# Redesigning a nanobody against LolA

The target was LolA, the outer membrane lipoprotein carrier protein from Pseudomonadota.

Target sequence: MDPCFRGGDGKDRLGVRRNLFALLFCATVATAAAPPPAGPDLARVERYLNDIRSLKAEFIQVAPDGVVTEGKVTMERPGKLRFEYQPGVPILVVADGATLTFVDYDVKQVTRWPISETPLGILVAKTINLTKALTVTTRHGEDGLLRVVVVDPKKTDQGYITLIFEDPPLTLRAWEVTDPQGYVTRVTLVNPVTNTDVPDKLFTFNDPRTLPFKKIGPR

Starting nanobody, numbered sequentially: QVQLQESGGGLVQAGGSLRLSCAASGRISNIGSMGWYRQAPGKERELVATIFITGLELYADSVRGRFTIARDNAKNTVYLQMNSLNPEDTAVYYCNALVRLVGSTKYYSYWGQGTQVTVSS

Structure prediction before any mutation:
């Protein structure tokens, strides 16, 4: 399977677009200490994630190079998500239930993946079953953060995601995506709201390639 | 362009140990992960363990606590220490590496030809 990440030789606009996309797929995991059995924690995380049918939040995204971007994230299981970036960033990331689409309105580029083949797929799976995944659970020292790395053993070639929780109470605060080069992108959730109604129209996009006379930009 | 050479397989009695190694050679710029898969007759190939460039180690439930994966980045080599072996560990073990070649920006998955591990009761 070919890697989906574009590493190495970042350039002008392509480098910016690669960095924004890599930010969704980059995470750092603390060096592997002996994996503690995390049975009670893993079961609690699984229940917590399955109780979230939808999520709306603002986000702060930090790239491996330190570039900070902000935006709004909306997720709805199964398979739907939307990342809208701050004004001036011509990028939209949207999944319609099956396909994750990355749209760069500046250069009119559209790139697609099956949502299930991305590290973010776990967050929007119809049913989240962590017993079938490879996981590592680590607690940060005094700050109480619970970190859970989740990998589909059939899809190890795209990097991995680390979910970051406050506990107690168990609350999703952030995630990190680590690409195959080891570069980490952190997304921190701000003011999250769960289980509200989400209009289906949020998970669509205007294709910049088919309507050249229309306005160009994220919805 | 990338060759993965496994070694260390063989016949061992239940309760015994083996150490597999796999060396990657070729025009390699970077290796994002190295790992081991296994396939028993009539079964699908399954992940045993993988280690990422970050040092993260992941194990299948069936081997956790018995097997240890380690990576020597200077030699582009991955090792699998297999302890407390039982007959259900009998399989062909395949090395896998996610490799970026010199002059490329993309990663590709490469496989070894496999090494037989047989655990007798």
């Amino acid at each position: 399977m070919d890697p989906c990440f574009r590493g190495g030789d970042g350039k002008d606009r392509l480098g910016v677009r690669r960095n924004l996309f890599a930010l969704l797929f980059c995470a750092t995991v603390a060096t592997a200490a002996a994996p503690p059995p995390a049975g009670p924690d893993l079961a609690r995380v699984e229940r917590y994630l399955n109780d979230i049918r939808s999520l709306k939040a603002e986000f702060i995204q930090v790239a491996p190079d330190g570039v900070v971007t902000e935006g709004k994230v909306t997720m709805e299981r199964p398979g739907k998500l939307r990342f809208e970036y701050q004004p001036g960033v011509p990028i939209l990331v949207v999944a319609d239930g099956a396909t994750l689409t990355f749209v760069d309105y500046d250069v009119k580029q559209v790139t697609r993946w099956p949502i299930s083949e991305t590290p973010l797929g776990i967050l929007v799976a119809k049913t989240i079953n962590l017993t079938k995944a490879l996981t590592v659970t680590t607690r940060h020292g005094e700050d109480g953060l619970l970190r859970v790395v989740v990998v589909d053993p059939k899809k190890t070639d795209q990097g991995y995601i680390t979910l970051i929780f406050e506990d107690p109470p168990l609350t999703l605060r952030a995630w990190e995506v680590t690409d195959p080069q080891g570069y980490v992108t952190r997304v921190t959730l701000v003011n999250p709201v769960t289980n509200t109604d989400v209009p289906d129209k949020l998970f669509t996009f205007n294709d910049p390639r088919t309507l050249p006379f229309k306005k160009i930009g994220p919805r | 362009q990338v060759q993965l050479q496994e070694s260390g397989g063989g016949l061992v009695q239940a309760g015994g140990s083996l150490r597999l190694s796999c060396a990657a050679s070729g025009r390699i710029s970077n290796i994002g992960s190295m790992g081991w898969y296994r396939q028993a007759p009539g079964k699908e190939r399954e992940l045993v363990a993988t280690i990422f460039i970050t040092g993260l180690e992941l194990y299948a439930d069936s081997v956790r606590g018995r097997f240890t994966i380690a990576r020597d980045n200077a030699k582009n080599t991955v090792y699998l220490q297999m302890n407390s072996l039982n007959p259900e560990d009998t399989a062909v073990y395949y090395c896998n590496a996610l490799v970026r070649l010199v002059g490329s920006t993309k990663y590709y998955s490469y496989w070894g030809q496999g090494t037989q591990v047989t655990v007798s009761s």

None of these binders was made or assayed; all structures and outcomes are predictions.

## L56Y/E57D

The first design changed two neighbours in the binder's CDR2 loop. L56 rested against LolA's V149 and Y160, while E57 only grazed its V136. The pair came out far behind the starting design in the prediction. No reliable binding position emerged, perhaps because tyrosine was too bulky for the leucine's place, though E57D may have contributed.

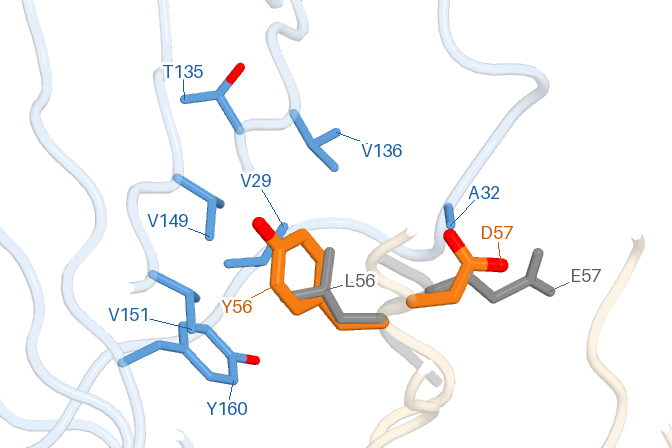
L56Y/E57D overlaid on the earlier pose near LolA's V136, V149 and Y160, with old side chains gray, new ones orange and target residues blue. The close-ups each come from a single predicted structure, whose polar contacts are dashed; the text follows the consensus of the predictions, so the two can differ.

## L58V/Y107A

Binder L58, in CDR2, sat against a hydrophobic patch formed by LolA's L134, V136 and V151, and Y107, in CDR3, covered the target's P180 and Q181. With both shortened, the modelled interface deteriorated sharply. The binder's placement became uncertain, plausibly because two separate patches lost packing at once.

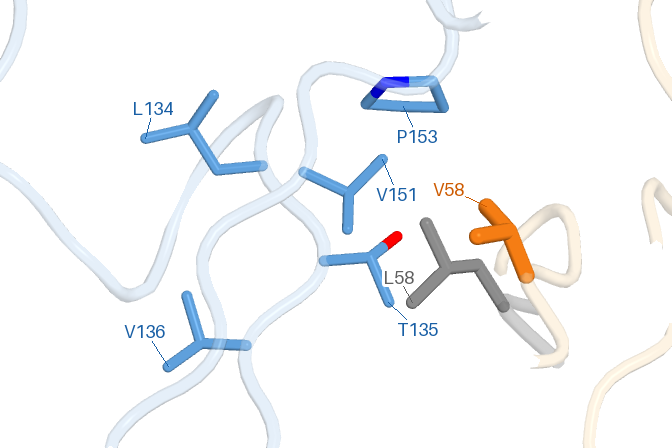
L58V beside LolA's L134, V136 and V151.

## L98Q/Y107F

In CDR3, L98 contacted LolA's D157 and P180, and Y107 met its P180 and Q181. Making the first polar and removing the hydroxyl from the second was expected to hurt badly. There was no trustworthy complex to show which change mattered.

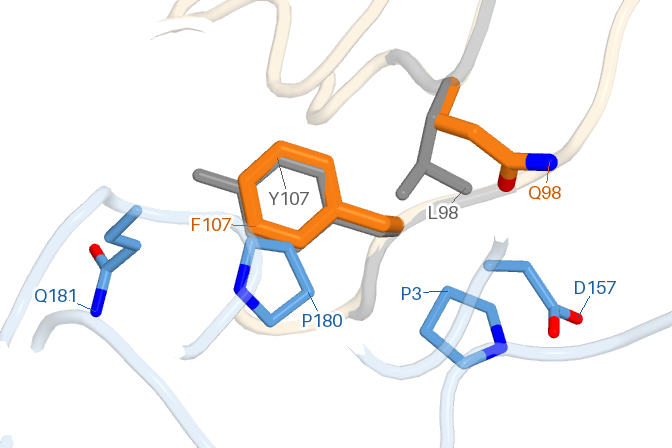
L98Q/Y107F overlaid near LolA's D157, P180 and Q181.

## G55K/R100I

Binder G55, in CDR2, had no consistent target contact, and R100, in CDR3, just brushed LolA's Q181. The design was expected to be a much weaker binder than the incumbent, still the starting sequence. It found no settled pose, which such sparse original contacts did not explain.

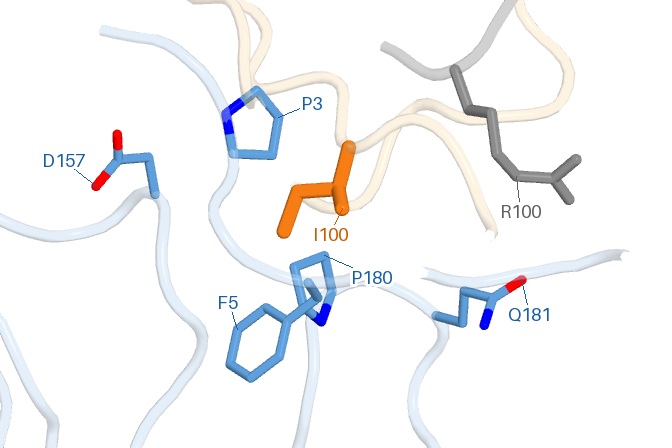
R100I overlaid near LolA's P180 and Q181.

## L56F

This change put an aromatic ring where binder L56 met LolA's V149 and Y160. It fell far behind in the prediction, with no dependable docking. Phenylalanine is hydrophobic too, so the site probably depended on leucine's size and branched shape.

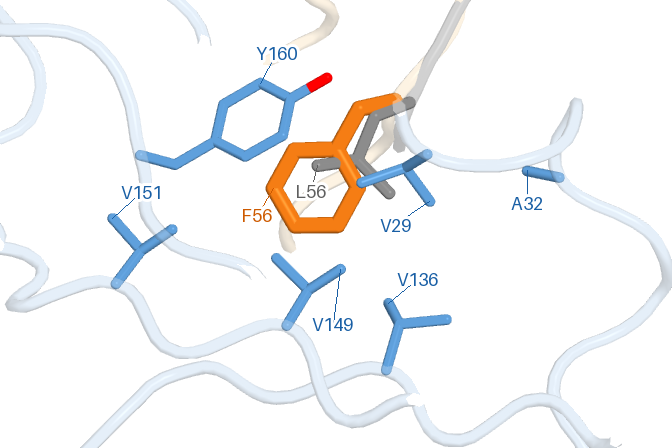
L56F overlaid near LolA's V136, V149 and Y160.

## N30Y

N30, in CDR1, made only glancing contact with LolA's P180. With tyrosine there, the modelled interface deteriorated. Y30 lay against the target's Q181 and hydrogen-bonded to its backbone, so the design lost despite added contacts, for reasons they did not reveal.

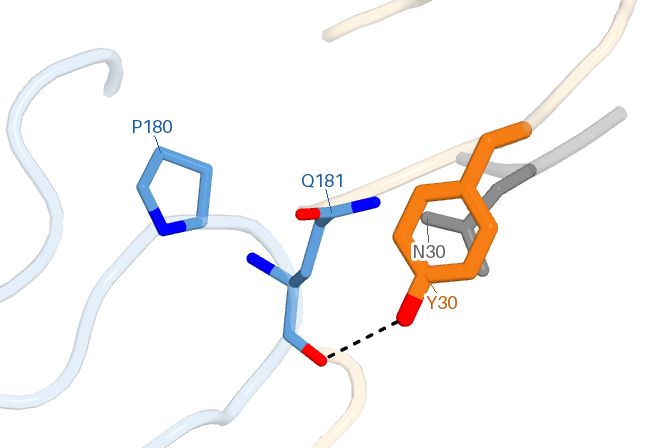
N30Y beside LolA's P180 and Q181.

## F52V/G55H

In CDR2, F52 leaned on LolA's Y160, while G55 had no regular partner. Replacing both was expected to hurt considerably. The binder could not be placed with confidence. Valine may have been too small to reach the target's ring, or the loop may have needed glycine's flexibility.

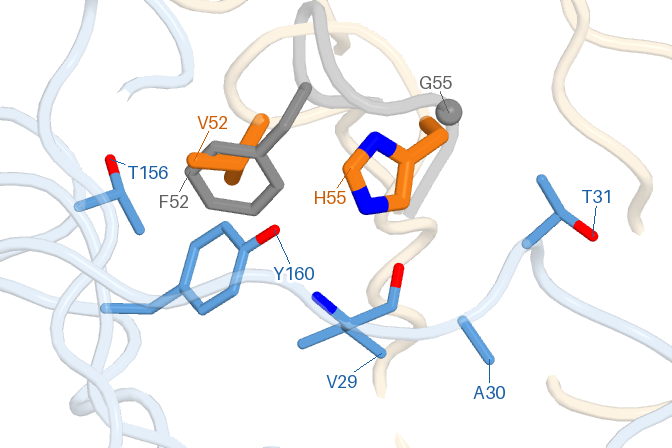
F52V/G55H overlaid near LolA's T156 and Y160.

## G32M/T54E

G32, in CDR1, skimmed LolA's P180. T54, in CDR2, hydrogen-bonded to the target's Y160 and nestled against its G182. The prediction put this design far behind, without a credible pose. Either longer side chain could have crowded the interface, and glutamate could not easily mimic threonine's hydroxyl.

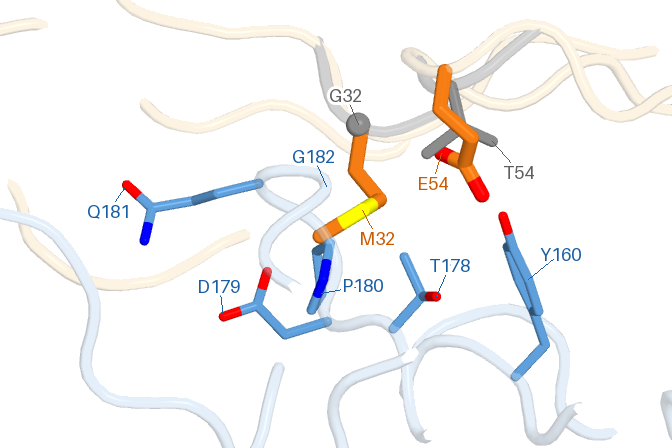
G32M/T54E overlaid near LolA's Y160, P180 and G182.

## L58P

Proline replaced the binder leucine that covered LolA's L134, V136 and V151. The result was expected to be a far weaker binder, and its position was unresolved. Proline has less reach and no backbone NH, so it probably cost hydrophobic contact and may have distorted the local backbone.

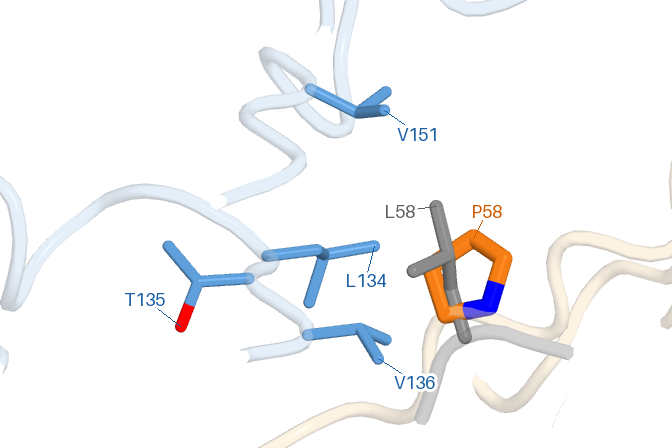
L58P overlaid near LolA's L134, V136 and V151.

## Y59N/Y108F

Y59, in CDR2, lightly touched LolA's L134, and Y108, in CDR3, had no lasting contact. The modelled interface deteriorated severely, leaving no clear pose. Direct contacts offered little explanation, although either tyrosine might have supported the nanobody's own structure.

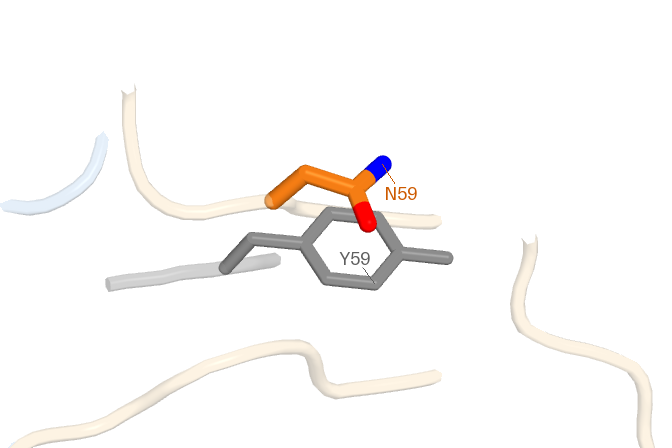
Y59N, with no target residue close enough to draw.

## L56G/Y59W

This design removed the binder side chain facing LolA's V149 and Y160, and enlarged Y59, which grazed the target's L134. It came out behind in the prediction, though less drastically than the other L56 variants. Its placement was uncertain, and glycine may have left a gap that leucine had filled.

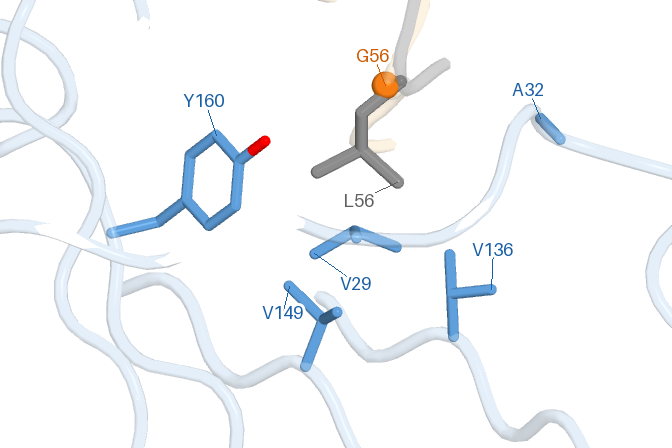
L56G overlaid near LolA's V149 and Y160.

## N30S/F52Y

Binder N30, at the edge of LolA's P180, became serine, and F52, against the target's Y160, gained a hydroxyl. Together the changes were expected to help, and this design became the incumbent.

Y52 kept the contact with LolA's Y160 and added a hydrogen bond to the backbone of its T156, while S30 made no stable contact. Keeping the ring while reaching a polar partner was the likelier source of the gain, but neither change was tried alone.

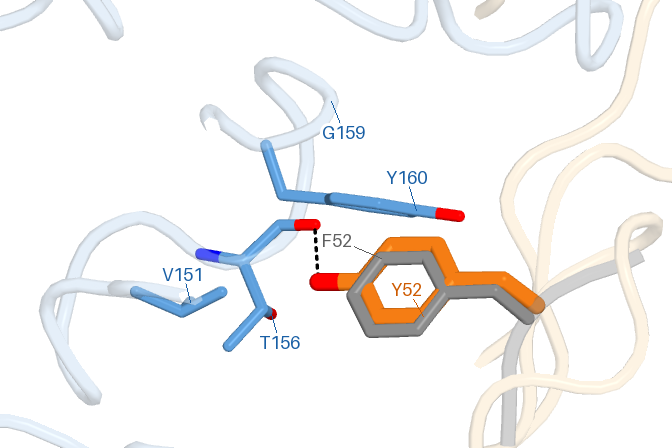
F52Y beside LolA's T156, G159 and Y160.

## T54D/L98I

Binder T54 hydrogen-bonded to LolA's Y160 and touched its G182, while L98 lay against the target's D157 and P180. In the prediction, the design trailed the new incumbent by a wide margin and had no reliable pose. As with T54E, an acid may have been a poor substitute for the hydroxyl, though both designs carried a second change.

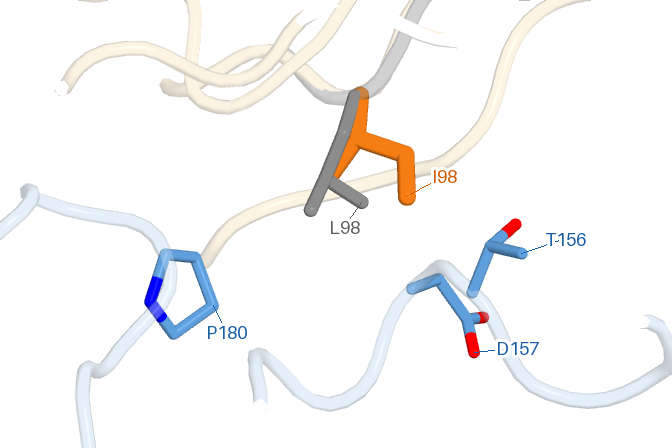
L98I overlaid near LolA's T156, D157 and P180.

## I53D/Y107G

In the incumbent, CDR2's I53 brushed LolA's P180, Q181 and G182, and Y107 pressed on the first two. Changing both was expected to hurt greatly. No convincing complex formed, possibly because this stretch of the target lost its aromatic cover and gained a charged neighbour.

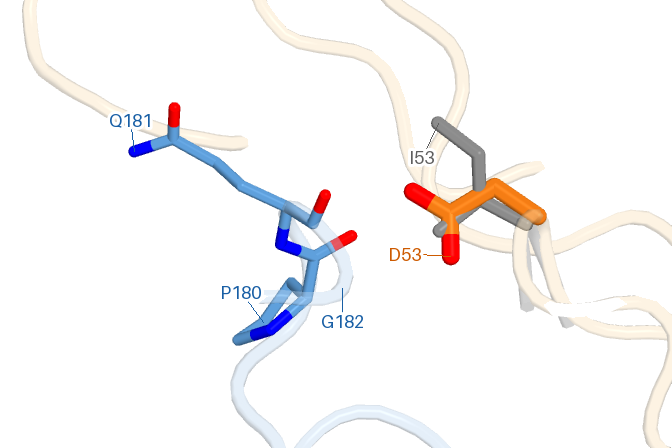
I53D overlaid near LolA's P180, Q181 and G182.

## G32L/L58Y

Two binder residues grew: G32, which scarcely reached LolA's P180, and L58, seated on its L134 and V151. The modelled interface deteriorated steeply, and the docking became ambiguous. Crowding at either site was plausible. Alongside the valine and proline designs, this suggested that position 58 needed a closely matched shape.

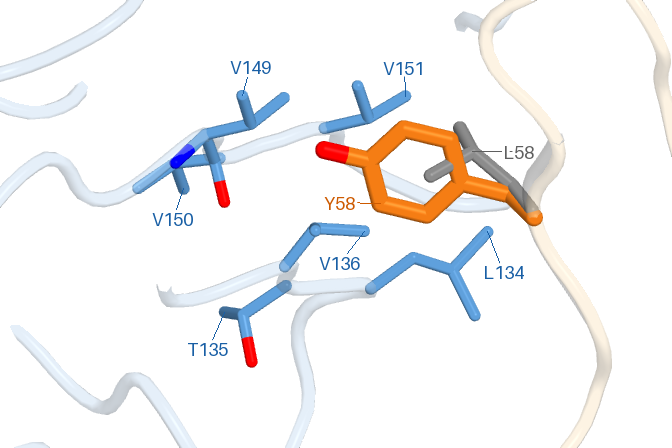
L58Y overlaid near LolA's L134, V136 and V151.

## L98N

Binder L98, against LolA's D157 and P180, became a polar residue of similar size. This design came out ahead in the prediction and took over as the incumbent.

N98 stayed against the target's D157 but no longer rested on its P180. Elsewhere, framework residue Y37 gained a hydrogen bond to the backbone of LolA's P153, and binder Y52 settled against the target's T156. An amide probably suited the acidic neighbour better than a hydrocarbon did. Glutamine, tried earlier, may have been too long, or its companion Y107F may have caused that loss.

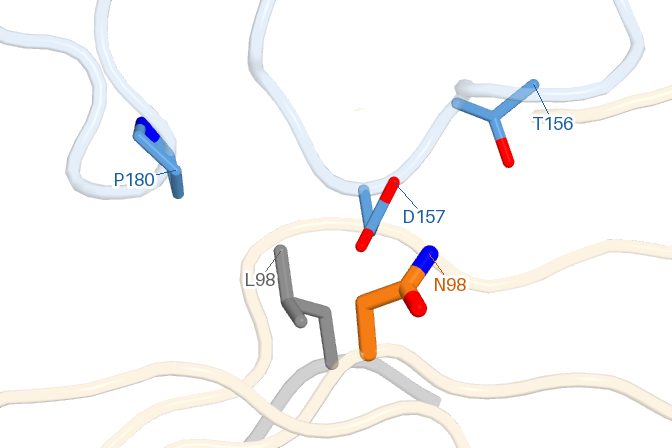
L98N beside LolA's T156, D157 and P180.

## S33N/S109Q

S33, in CDR1, only just reached LolA's T156, and S109, in CDR3, had no persistent contact. With both serines lengthened to amides, the modelled interface improved, and the changes were kept.

The pose shifted. N33 hydrogen-bonded to the target's T156, and Q109 lay against its D157. Binder T50 also met LolA's T156, and N98 gained a hydrogen bond to the target's backbone at D157. The longer polar side chains seemed to engage this loop more fully, though their separate contributions were unknown.

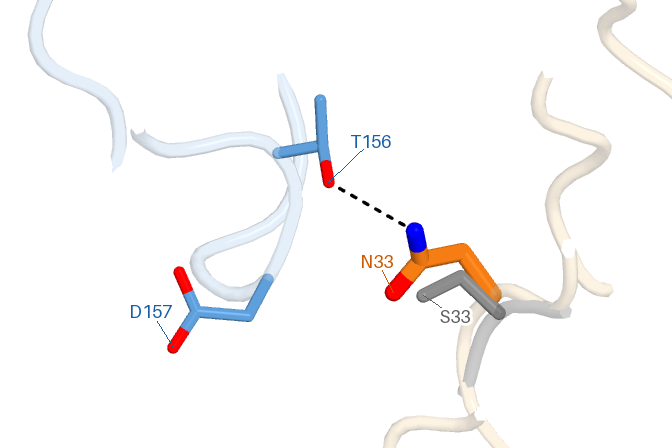
S33N near LolA's T156 and D157, with the old binder laid onto the new pose.

## The final design: N30S/S33N/F52Y/L98N/S109Q

The best design overall came out far ahead of the start in the prediction, with a confidently modelled interface.

Final sequence: QVQLQESGGGLVQAGGSLRLSCAASGRISSIGNMGWYRQAPGKERELVATIYITGLELYADSVRGRFTIARDNAKNTVYLQMNSLNPEDTAVYYCNANVRLVGSTKYYQYWGQGTQVTVSS

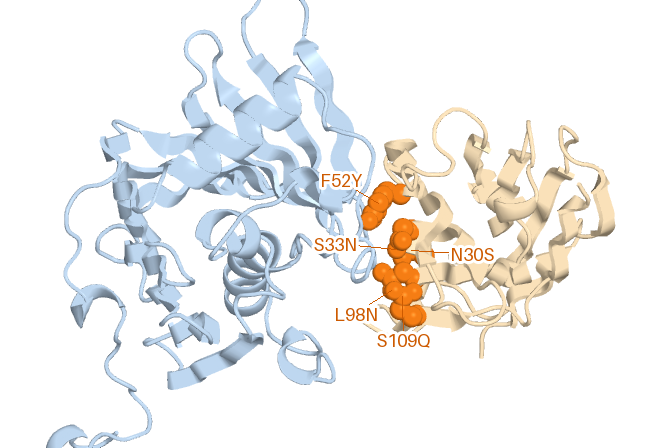
The final complex, with LolA pale blue, the binder pale orange and the side chains changed from the start as orange spheres.

## What LolA wants from a binder

The predictions favored polar partners for LolA's loop at T156 and D157, where every improved design gained contacts. On the binder, that meant asparagine at 33 and 98, glutamine at 109, and tyrosine at 52, which joined a backbone hydrogen bond to ring packing against the target's Y160. Binder T50 added a supporting contact. Of the kept changes, only L98N was shown to help the model by itself.

On LolA's hydrophobic strands, the predictions favored keeping the binder's leucines: L56 against the target's V136 and Y160, and L58 against its L134 and V151. Framework L47, never varied, covered LolA's L134 and P153. Around the target's P180 to G182, the binder retained nonpolar I53, aromatic Y107 and small, polar T54, which also hydrogen-bonded to LolA's Y160.

The clearest things to avoid in the binder were phenylalanine at 56, proline at 58 and, less severely, tyrosine at 30. Paired changes also argued, less directly, against acids at 53 or 54, large residues at G32 or G55, and trimming the aromatic side chains at 52, 59 or 107.